The target is a DUF6894 family protein from an unclassified Rhizobium, possibly a single domain of it.

Target sequence: MSFRESHKRLMPFTFHGTADRQPSFRPLMEDKMLFYFNVRSDESFDADDEGIDLPSLEAARREATKSAREMVAELILYDQRIDGMRFEITDEKGNVLSTVPFRDVIKFD

Starting nanobody, numbered sequentially along the chain like the target: QVQLQESGGGLVQAGGSLRLSCTVSGRTGSIKWMGWFRQAAGKGREFVAAMEWRDGTAYHTDSVKGRFTISKDSAKNTMYLQMNSLKPEDTAVYYCAHSDSSVFTVLPSEYDNWGQGTQVTVSS

Here is the predicted structure of the unmutated complex.
């Protein structure tokens, strides 16, 4: 499962046709910023080439955490390894702004 | 707790180089990430570079890629920032910081302790 597949399950629309992308009067001070949700593991890299407009890096990390939980649940169901998987949340230039390790989305205590 | 001490700042001409050091002491066993931040006059602290303390994975902000390199000497508990091809825009107070979280972030508010800072001034 990729981030885009997980995100579609958690939201009724693709990001391209929603109100978040509608032409409207908005301040130039950027209530939203475009974030990309790449998945990296020890041996692979799955790029997000669409991105999502969100109001902050903290909001992007919450979205990544929700998606990571769903992806981890699927890995568990199919007896698959996490293998150091993590989200790398980037800006439009590919600069990594934060990471969310998949292992860290599981609460044990 | 964790104590951080920067050194190596100074005045340098554009195109020059400096190496900053950050010596880490105290209860260092919980450290997961070490980072460099800088603060130009009248601005907030901005992310420069960080590394995962055990495994060495590193991230750099776009404006310093290819010019700055973060590294460490584990035997000395010291992190470095090698700064090459310096520009006047790099003039700032440089701070080191640590995080006990496994989450990498560019946000200064999520780092746990900070050094006192070292001034870097790049003249044209």
């Amino acid at each position: 499962m990729s981030f885009r597949e997980s995100h579609k399950r958690l939201m009724p629309f693709t990001f391209h046709g929603t109100a978040d992308r509608q032409p409207s009067f908005r301040p130039l001070m950027e209530d939203k910023m475009l974030f990309y949700f790449n998945v990296r593991s020890d041996e692979s890299f799955d790029a997000d080439d669409e991105g999502i407009d969100l109001p902050s890096l903290e909001a992007a990390r919450r979205e990544a955490t929700k998606s990571a939980r769903e992806m981890v649940a699927e890995l568990i169901l199919y007896d698959q390894r996490i293998d150091g998987m993590r989200f790398e949340i980037t800006d439009e230039k590919g600069n990594v702004l934060s990471t969310v390790p998949f292992r860290d989305v599981i609460k044990f205590d | 707790q964790v104590q951080l001490q920067e050194s190596g700042g100074g005045l340098v001409q554009a195109g020059g180089s400096l190496r900053l050091s950050c010596t880490v002491s105290g209860r260092t066993g919980s450290i997961k990430w070490m980072g460099w931040f800088r603060q130009a006059a009248g601005k907030g602290r901005e992310f420069v570079a960080a590394m995962e303390w055990r495994d060495g994975t590193a991230y750099h902000t776009d404006s310093v890629k290819g010019r700055f390199t973060i590294s460490k000497d584990s035997a000395k508990n010291t992190m470095y920032l090698q700064m090459n091809s310096l520009k006047p825009e790099d003039t700032a107070v440089y701070y080191c910081a640590h995080s006990d979280s496994s989450v990498f972030t560019v946000l200064p508010s999520e780092y746990d302790n900070w050094g006192q800072g070292t001034q870097v001034t790049v003249s044209s």

All structures and binding effects described here are computed predictions, and none is measured.

The first candidate combines Y59S in the binder's CDR2 with F104Y in CDR3, and is predicted to be unfavorable for binding. Y59 hydrogen-bonds to target E88 and lies against V96 and T99, whereas the short serine keeps no lasting contact. Y104 still touches target V96 and L97 but no longer rests against S98 and T99. Binder T105 gains a hydrogen bond to target S98, and binder V103 shifts from target R61 to P101. Reduced aromatic coverage may explain the loss, though either edit could be responsible. The starting design remains the baseline.

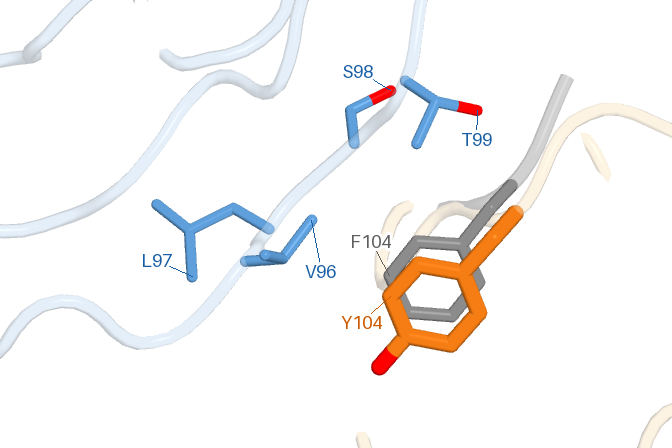
F104Y beside target V96, L97, S98 and T99, with the old side chain in gray, the new one in orange and target residues in blue. Each close-up shows one of several predicted models, with close polar atoms joined by dashes; the text counts only contacts that most of the models share.

With K32H in CDR1 and L107I in CDR3, affinity for the target is predicted to increase. Neither lysine nor histidine at binder position 32 stays in touch with the target. I107 keeps leucine's hydrophobic contact with target L57 and gives up E58. Elsewhere, binder Y59 adds a hydrogen bond to target R86 and settles against E88, while binder K65 loses its hydrogen bond to target N95. The edited residues' own contacts do not explain the gain. Both edits enter the baseline.

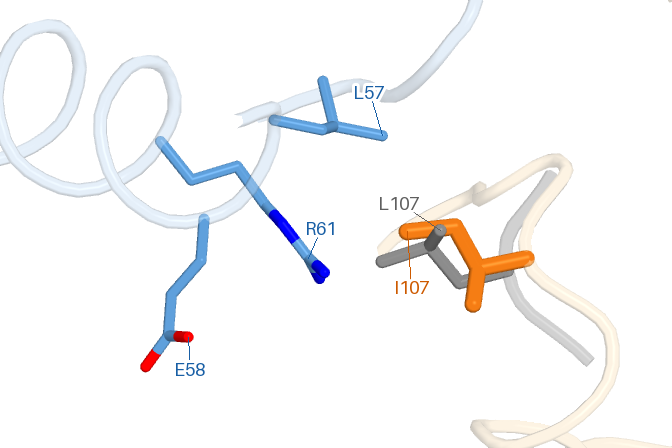
L107I with target L57, E58 and R61.

The next candidate carries S99R and the reversion I107L, both in CDR3, and is predicted to bind better. Binder residue 107 touches target L57 in either form. S99 has no persistent contact, and the arginine replacing it comes close to target R61. Two neighboring positive charges would ordinarily repel, so the contacts again offer no explanation. This candidate becomes the baseline, with H32, R99 and L107.

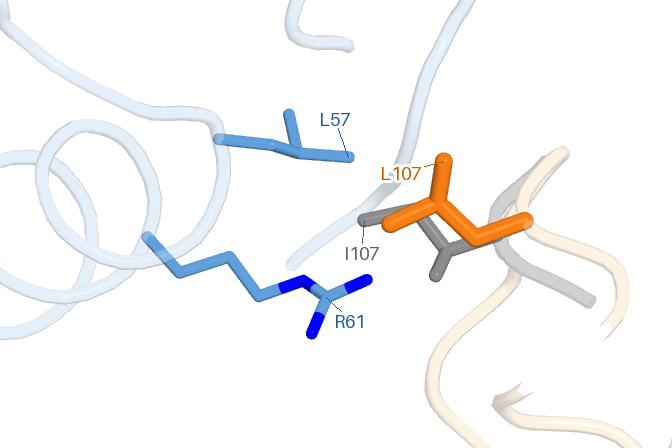
I107L with target L57 and R61.

Prediction places the pair Y59F and V106T far below the baseline. F59 still covers target V96 and T99, but without the hydroxyl it loses the hydrogen bonds to R86 and E88. In CDR3, T106 retains valine's backbone pairing and contact with target L97, and adds a hydrogen bond to that residue's backbone. One edit removes a polar group and the other puts one against a nonpolar neighbor, and their costs cannot be separated here. Neither is kept.

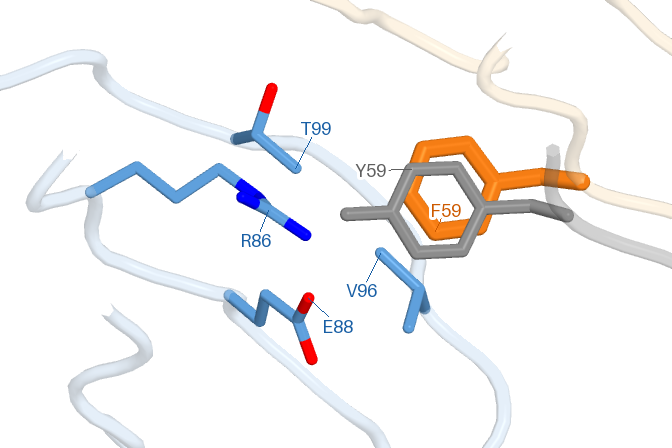
Y59F with target R86, E88, V96 and T99.

V106K together with L107N is predicted to be strongly unfavorable for binding. In the baseline, these binder residues meet two target leucines, L97 on a strand and L57 on a helix. The variant cannot be placed reliably on the target, so its new contacts are unknown. Replacing adjacent hydrophobic side chains with a charge and an amide plausibly removes a surface the loop depends on. The baseline stands.

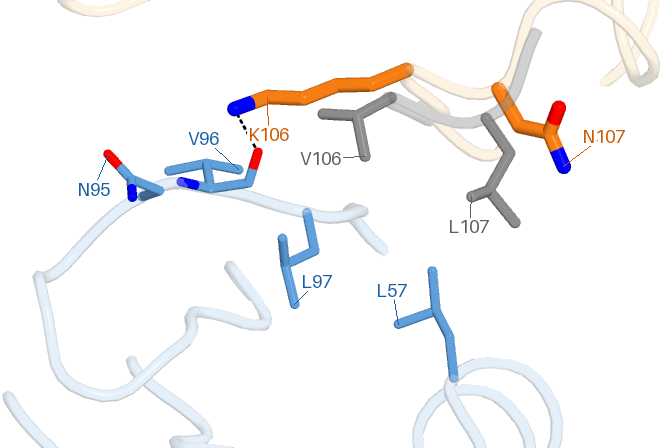
V106K and L107N with target L57, N95, V96 and L97.

With L107I alone, predicted affinity stays about where it is. Both isomers touch target L57, and the only new feature is that binder E110 approaches the similarly charged target E58. The site appears to accept either shape of aliphatic side chain. This suggests that S99R supplies the earlier gain it shares with I107L, and hints at the same for K32H in its own pair. The baseline keeps L107.

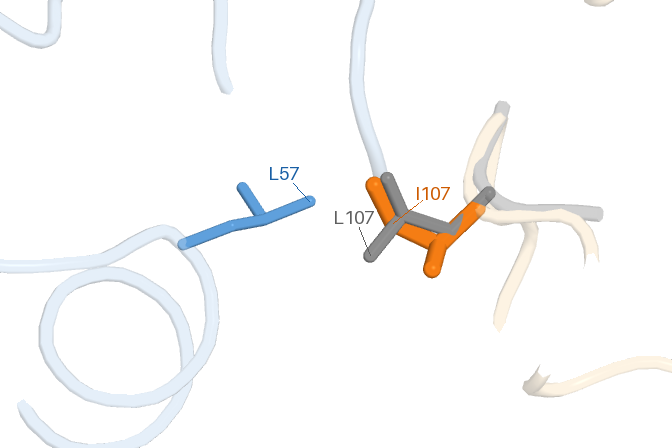
L107I with target L57.

The V106S candidate is predicted to bind worse. Serine preserves the backbone pairing and contact with target L97 and forms an extra hydrogen bond to its backbone. However, it offers much less nonpolar surface than valine and lacks the branching that suits a strand-like conformation. The added bond apparently does not make up for this, and V106 stays.

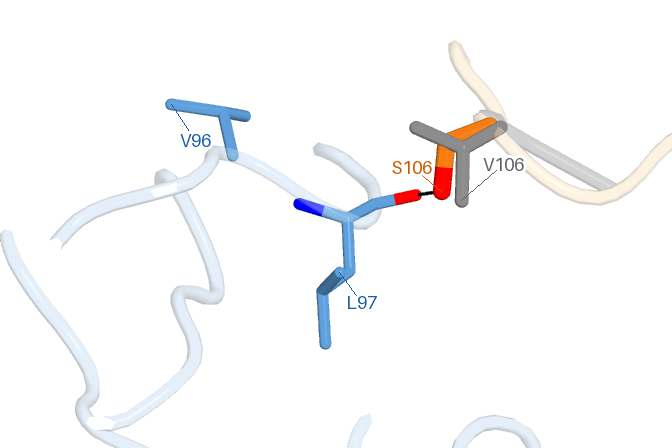
V106S with target V96 and L97.

T105S and Y111W, both in CDR3, come out level with the baseline in the predictions. Threonine and serine at binder position 105 each only graze target L57, R61, L97 and S98. Neither aromatic residue at 111 holds a contact with the target. The lack of change fits a methyl group and a ring that contribute little to the interface, and neither edit is carried forward.

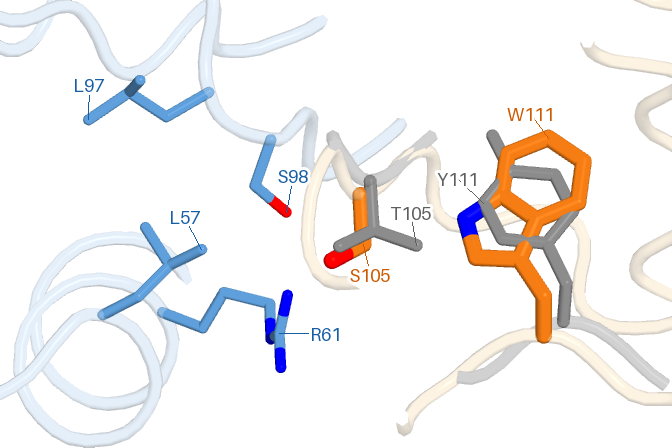
T105S and Y111W with target L57, R61, L97 and S98.

Y59K with F104M is predicted to be highly unfavorable for binding. Baseline F104 lies along the target strand from V96 to T99, and Y59 shares V96 and T99 with it. No dependable binding arrangement emerges for the variant. Flexible chains may be poor substitutes for two flat rings, and the lysine also brings a positive charge to a site near target R86. Both edits are dropped.

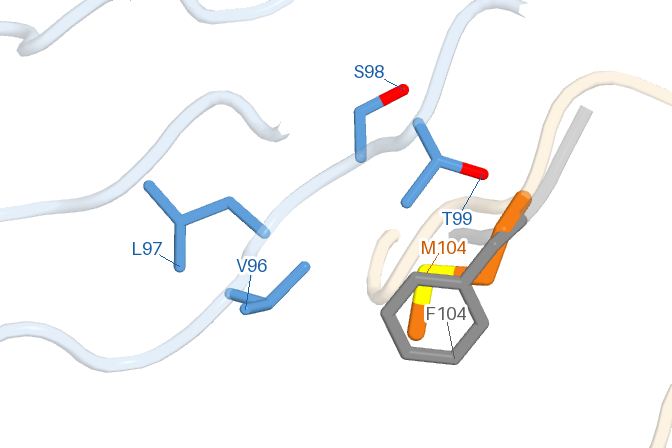
F104M with target V96, L97, S98 and T99.

With V103D in CDR3, affinity is expected to stay roughly the same. Valine rests against target R61, while aspartate forms a salt bridge with it, touches P101 and approaches the negative charge of target D104. Binder D62 gains a salt bridge to target K93, and binder K65 regains its hydrogen bond to target N95, but binder Y59 loses its bonds to target R86 and E88. These gains and losses may cancel. The baseline keeps V103.

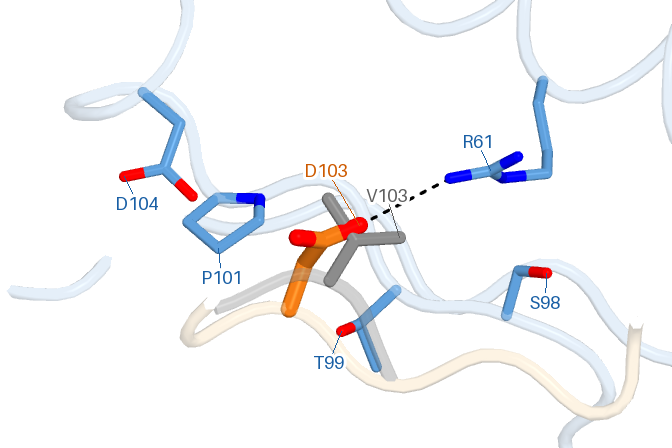
V103D with target R61, S98, T99, P101 and D104.

The candidate with Y59E and V103H is predicted to bind far worse. Its position on the target is too uncertain to read contacts from. Glutamate would replace the ring covering target V96 and T99 with a negative charge near E88, and histidine would put a bulkier group where valine meets target R61. Either could disturb the fit, and neither is retained.

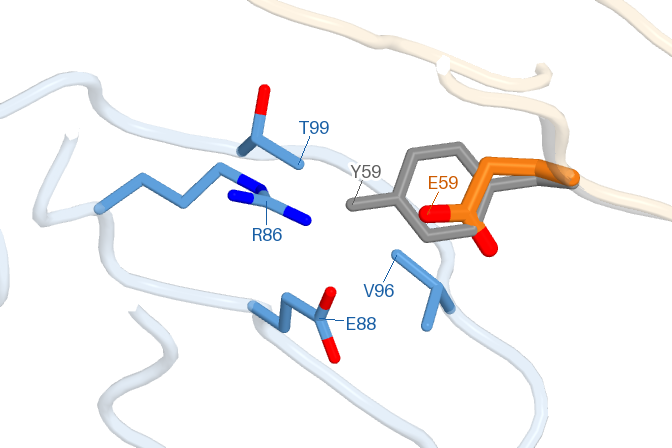
Y59E with target R86, E88, V96 and T99, with the variant overlaid on the earlier design's pose.

Prediction puts V106Q below the baseline. Glutamine keeps the backbone pairing and contact with target L97 and reaches far enough to hydrogen-bond to the backbone of V96. As with serine, a new polar bond accompanies weaker predicted binding. A side chain that is well hydrated in the free binder may gain little by trading water for the target. Valine remains.

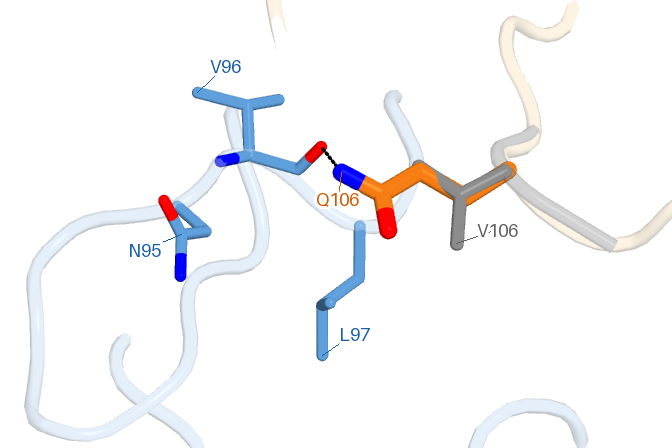
V106Q with target N95, V96 and L97.

V103Q together with V106I is predicted to be neutral for binding. Q103 exchanges valine's contact with target R61 for glancing approaches to R61, T65, T99, V100, P101 and D104. I106 reproduces valine's backbone pairing and contact with target L97. Unless the edits offset each other, this suggests that position 103 can do without its R61 contact and that 106 accepts another branched, nonpolar residue. The baseline is unchanged.

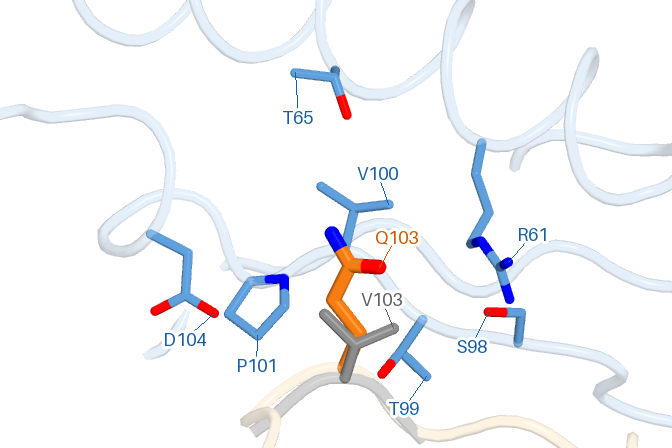
V103Q with target R61, T65, S98, T99, V100, P101 and D104.

With F104Q, predicted affinity falls sharply. The binder backbone still hydrogen-bonds to target S98 and T99, but glutamine rests only against T99, whereas phenylalanine also covers V96, L97 and S98. Binder E110 also moves near the like charge of target E58. Because this edit is made alone, it gives direct support to the idea that the ring's broad nonpolar contact matters beyond the backbone bonds. F104 stays.

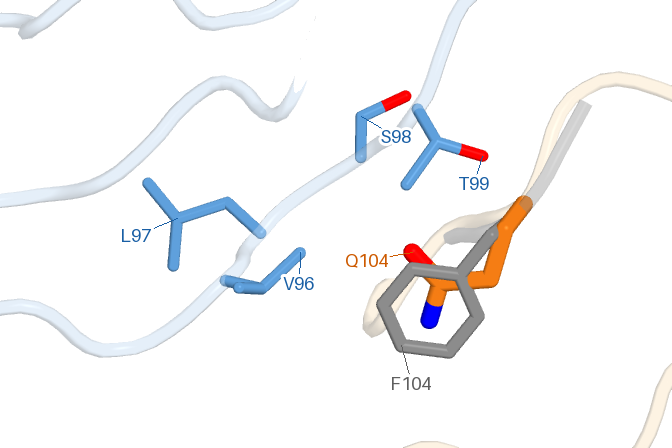
F104Q with target V96, L97, S98 and T99.

The Y59R and F104I candidate is predicted to bind much worse, and it finds no well-defined placement on the target. Arginine could in principle pair with target E88, but it would also sit near R86. Isoleucine is hydrophobic, yet shorter than the ring that spans target V96 to T99. Suitable charge or hydrophobicity may be insufficient without the aromatic shapes, although the two edits are not separated. Both are discarded.

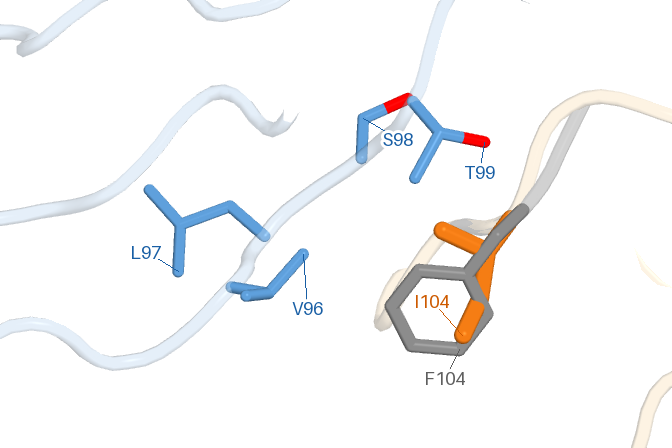
F104I with target V96, L97, S98 and T99, with the variant overlaid on the earlier design's pose.

V106R falls far below the baseline in the predictions. Like glutamine, arginine keeps the pairing and contact with target L97 and adds a hydrogen bond to the V96 backbone, so the contacts alone do not explain the larger loss. The likely cost is holding a long, charged side chain beside a hydrophobic patch without forming a salt bridge. V106 is kept.

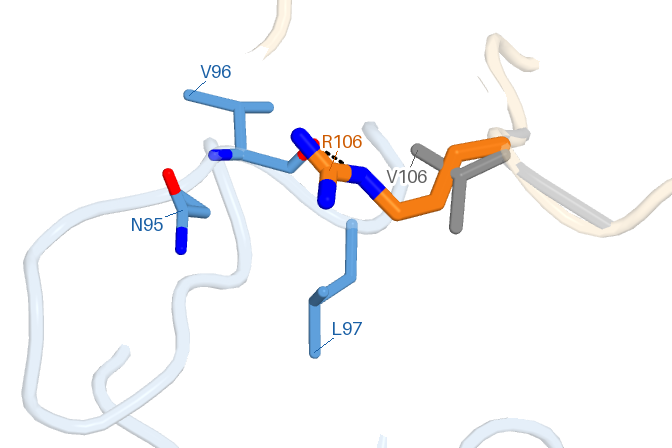
V106R with target N95, V96 and L97.

T57S in CDR2 combined with F104P is predicted to be very unfavorable for binding. Binder T57 only brushes target R86 in the baseline, and the variant gives no trustworthy complex to compare. Proline removes both the aromatic ring and the backbone NH at a position that pairs with target T99. That makes it the likelier cause, though T57S is not tested alone. Neither edit goes forward.

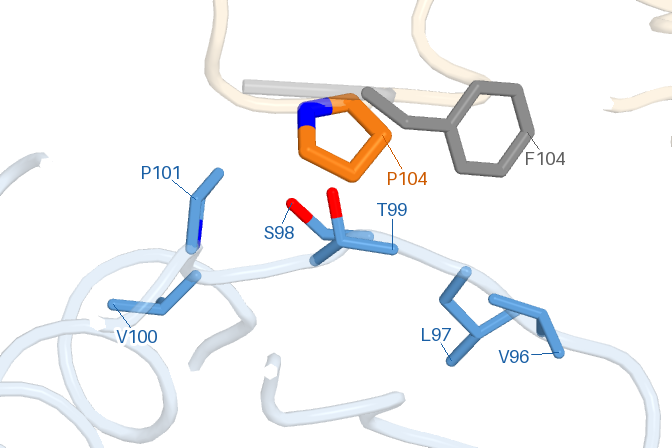
F104P with target V96, L97, S98, T99, V100 and P101, with the variant overlaid on the earlier design's pose.

With V103G, affinity is predicted to rise. Glycine gives up the contact with target R61 and only skims T99, P101 and D104. Nearby, binder T105 now touches and hydrogen-bonds to target S98, and binder L107 reaches target E58. Glycine's small size and backbone freedom may let CDR3 settle more comfortably. Binder Y59 loses its hydrogen bonds to target R86 and E88, so these appear dispensable here. G103 joins the baseline.

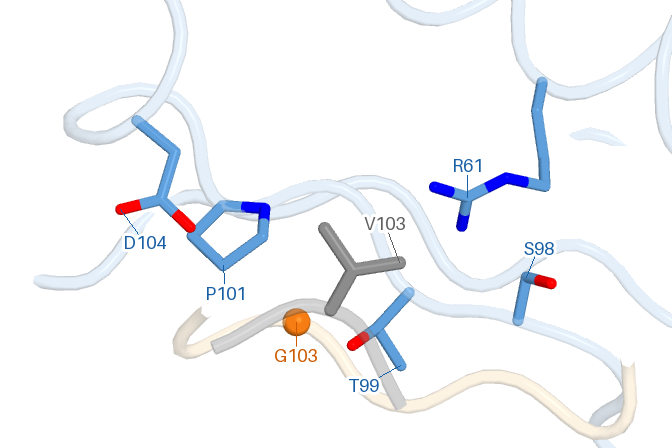
V103G with target R61, S98, T99, P101 and D104.

The candidate with Y59P and F104G is predicted to bind far worse. P59 loses tyrosine's remaining contact with target V96. G104 keeps the backbone hydrogen bonds to target T99 but has no side chain to cover V96 through T99. With both rings gone, backbone pairing seems insufficient, and the substitutions may also alter the binder's local conformation. Neither is kept.

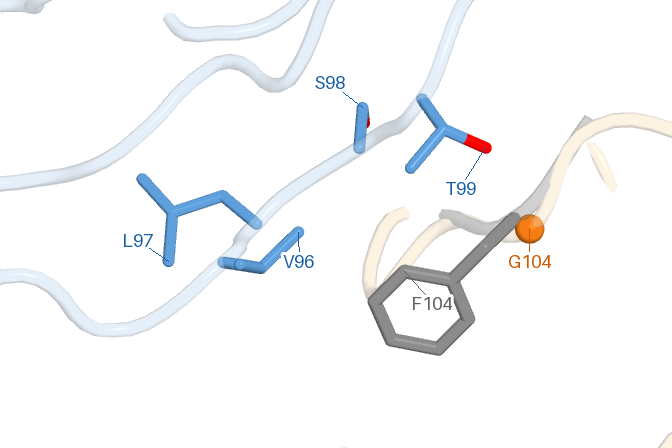
F104G with target V96, L97, S98 and T99.

The best design overall carries K32H, S99R and V103G, with position 107 back at its original leucine. It is predicted to bind far better than the starting nanobody, and its interface is modelled with confidence.

Final sequence: QVQLQESGGGLVQAGGSLRLSCTVSGRTGSIHWMGWFRQAAGKGREFVAAMEWRDGTAYHTDSVKGRFTISKDSAKNTMYLQMNSLKPEDTAVYYCAHRDSSGFTVLPSEYDNWGQGTQVTVSS

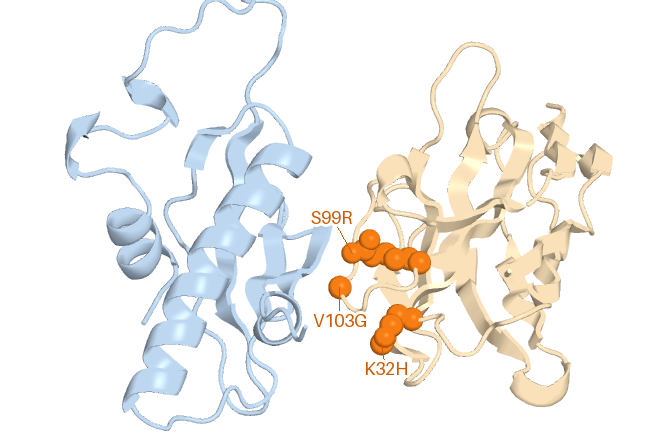
The whole final complex, with the target in pale blue, the binder in pale orange and side chains that differ from the start as orange spheres.

For this target, the predictions favor a CDR3 that pairs its backbone with target L97 and T99 and covers the surrounding surface with nonpolar side chains. Binder position 104 does best with phenylalanine, spread across target V96 to T99. Position 106 suits a compact, branched hydrophobic residue against target L97, either valine or probably isoleucine. Position 107 takes leucine or isoleucine against target L57. Tyrosine is the safest choice at 59, beside target V96, although every replacement there comes with a second edit.

Around this core, the predictions favor glycine at binder position 103, where a new salt bridge brings no net benefit. The final model also has hydrogen bonds from binder S102, T105 and K65 to target D104, S98 and N95, respectively, and a salt bridge from binder E110 to target R61. Of these binder residues, only T105 is varied. H32 and R99 accompany predicted gains that their contacts do not explain.

The changes to avoid are loss of the ring at binder position 104, polar or charged residues at 106, and replacing 59 and 104 together. At 106 in particular, an extra hydrogen bond never compensates in these predictions for giving up the hydrophobic side chain.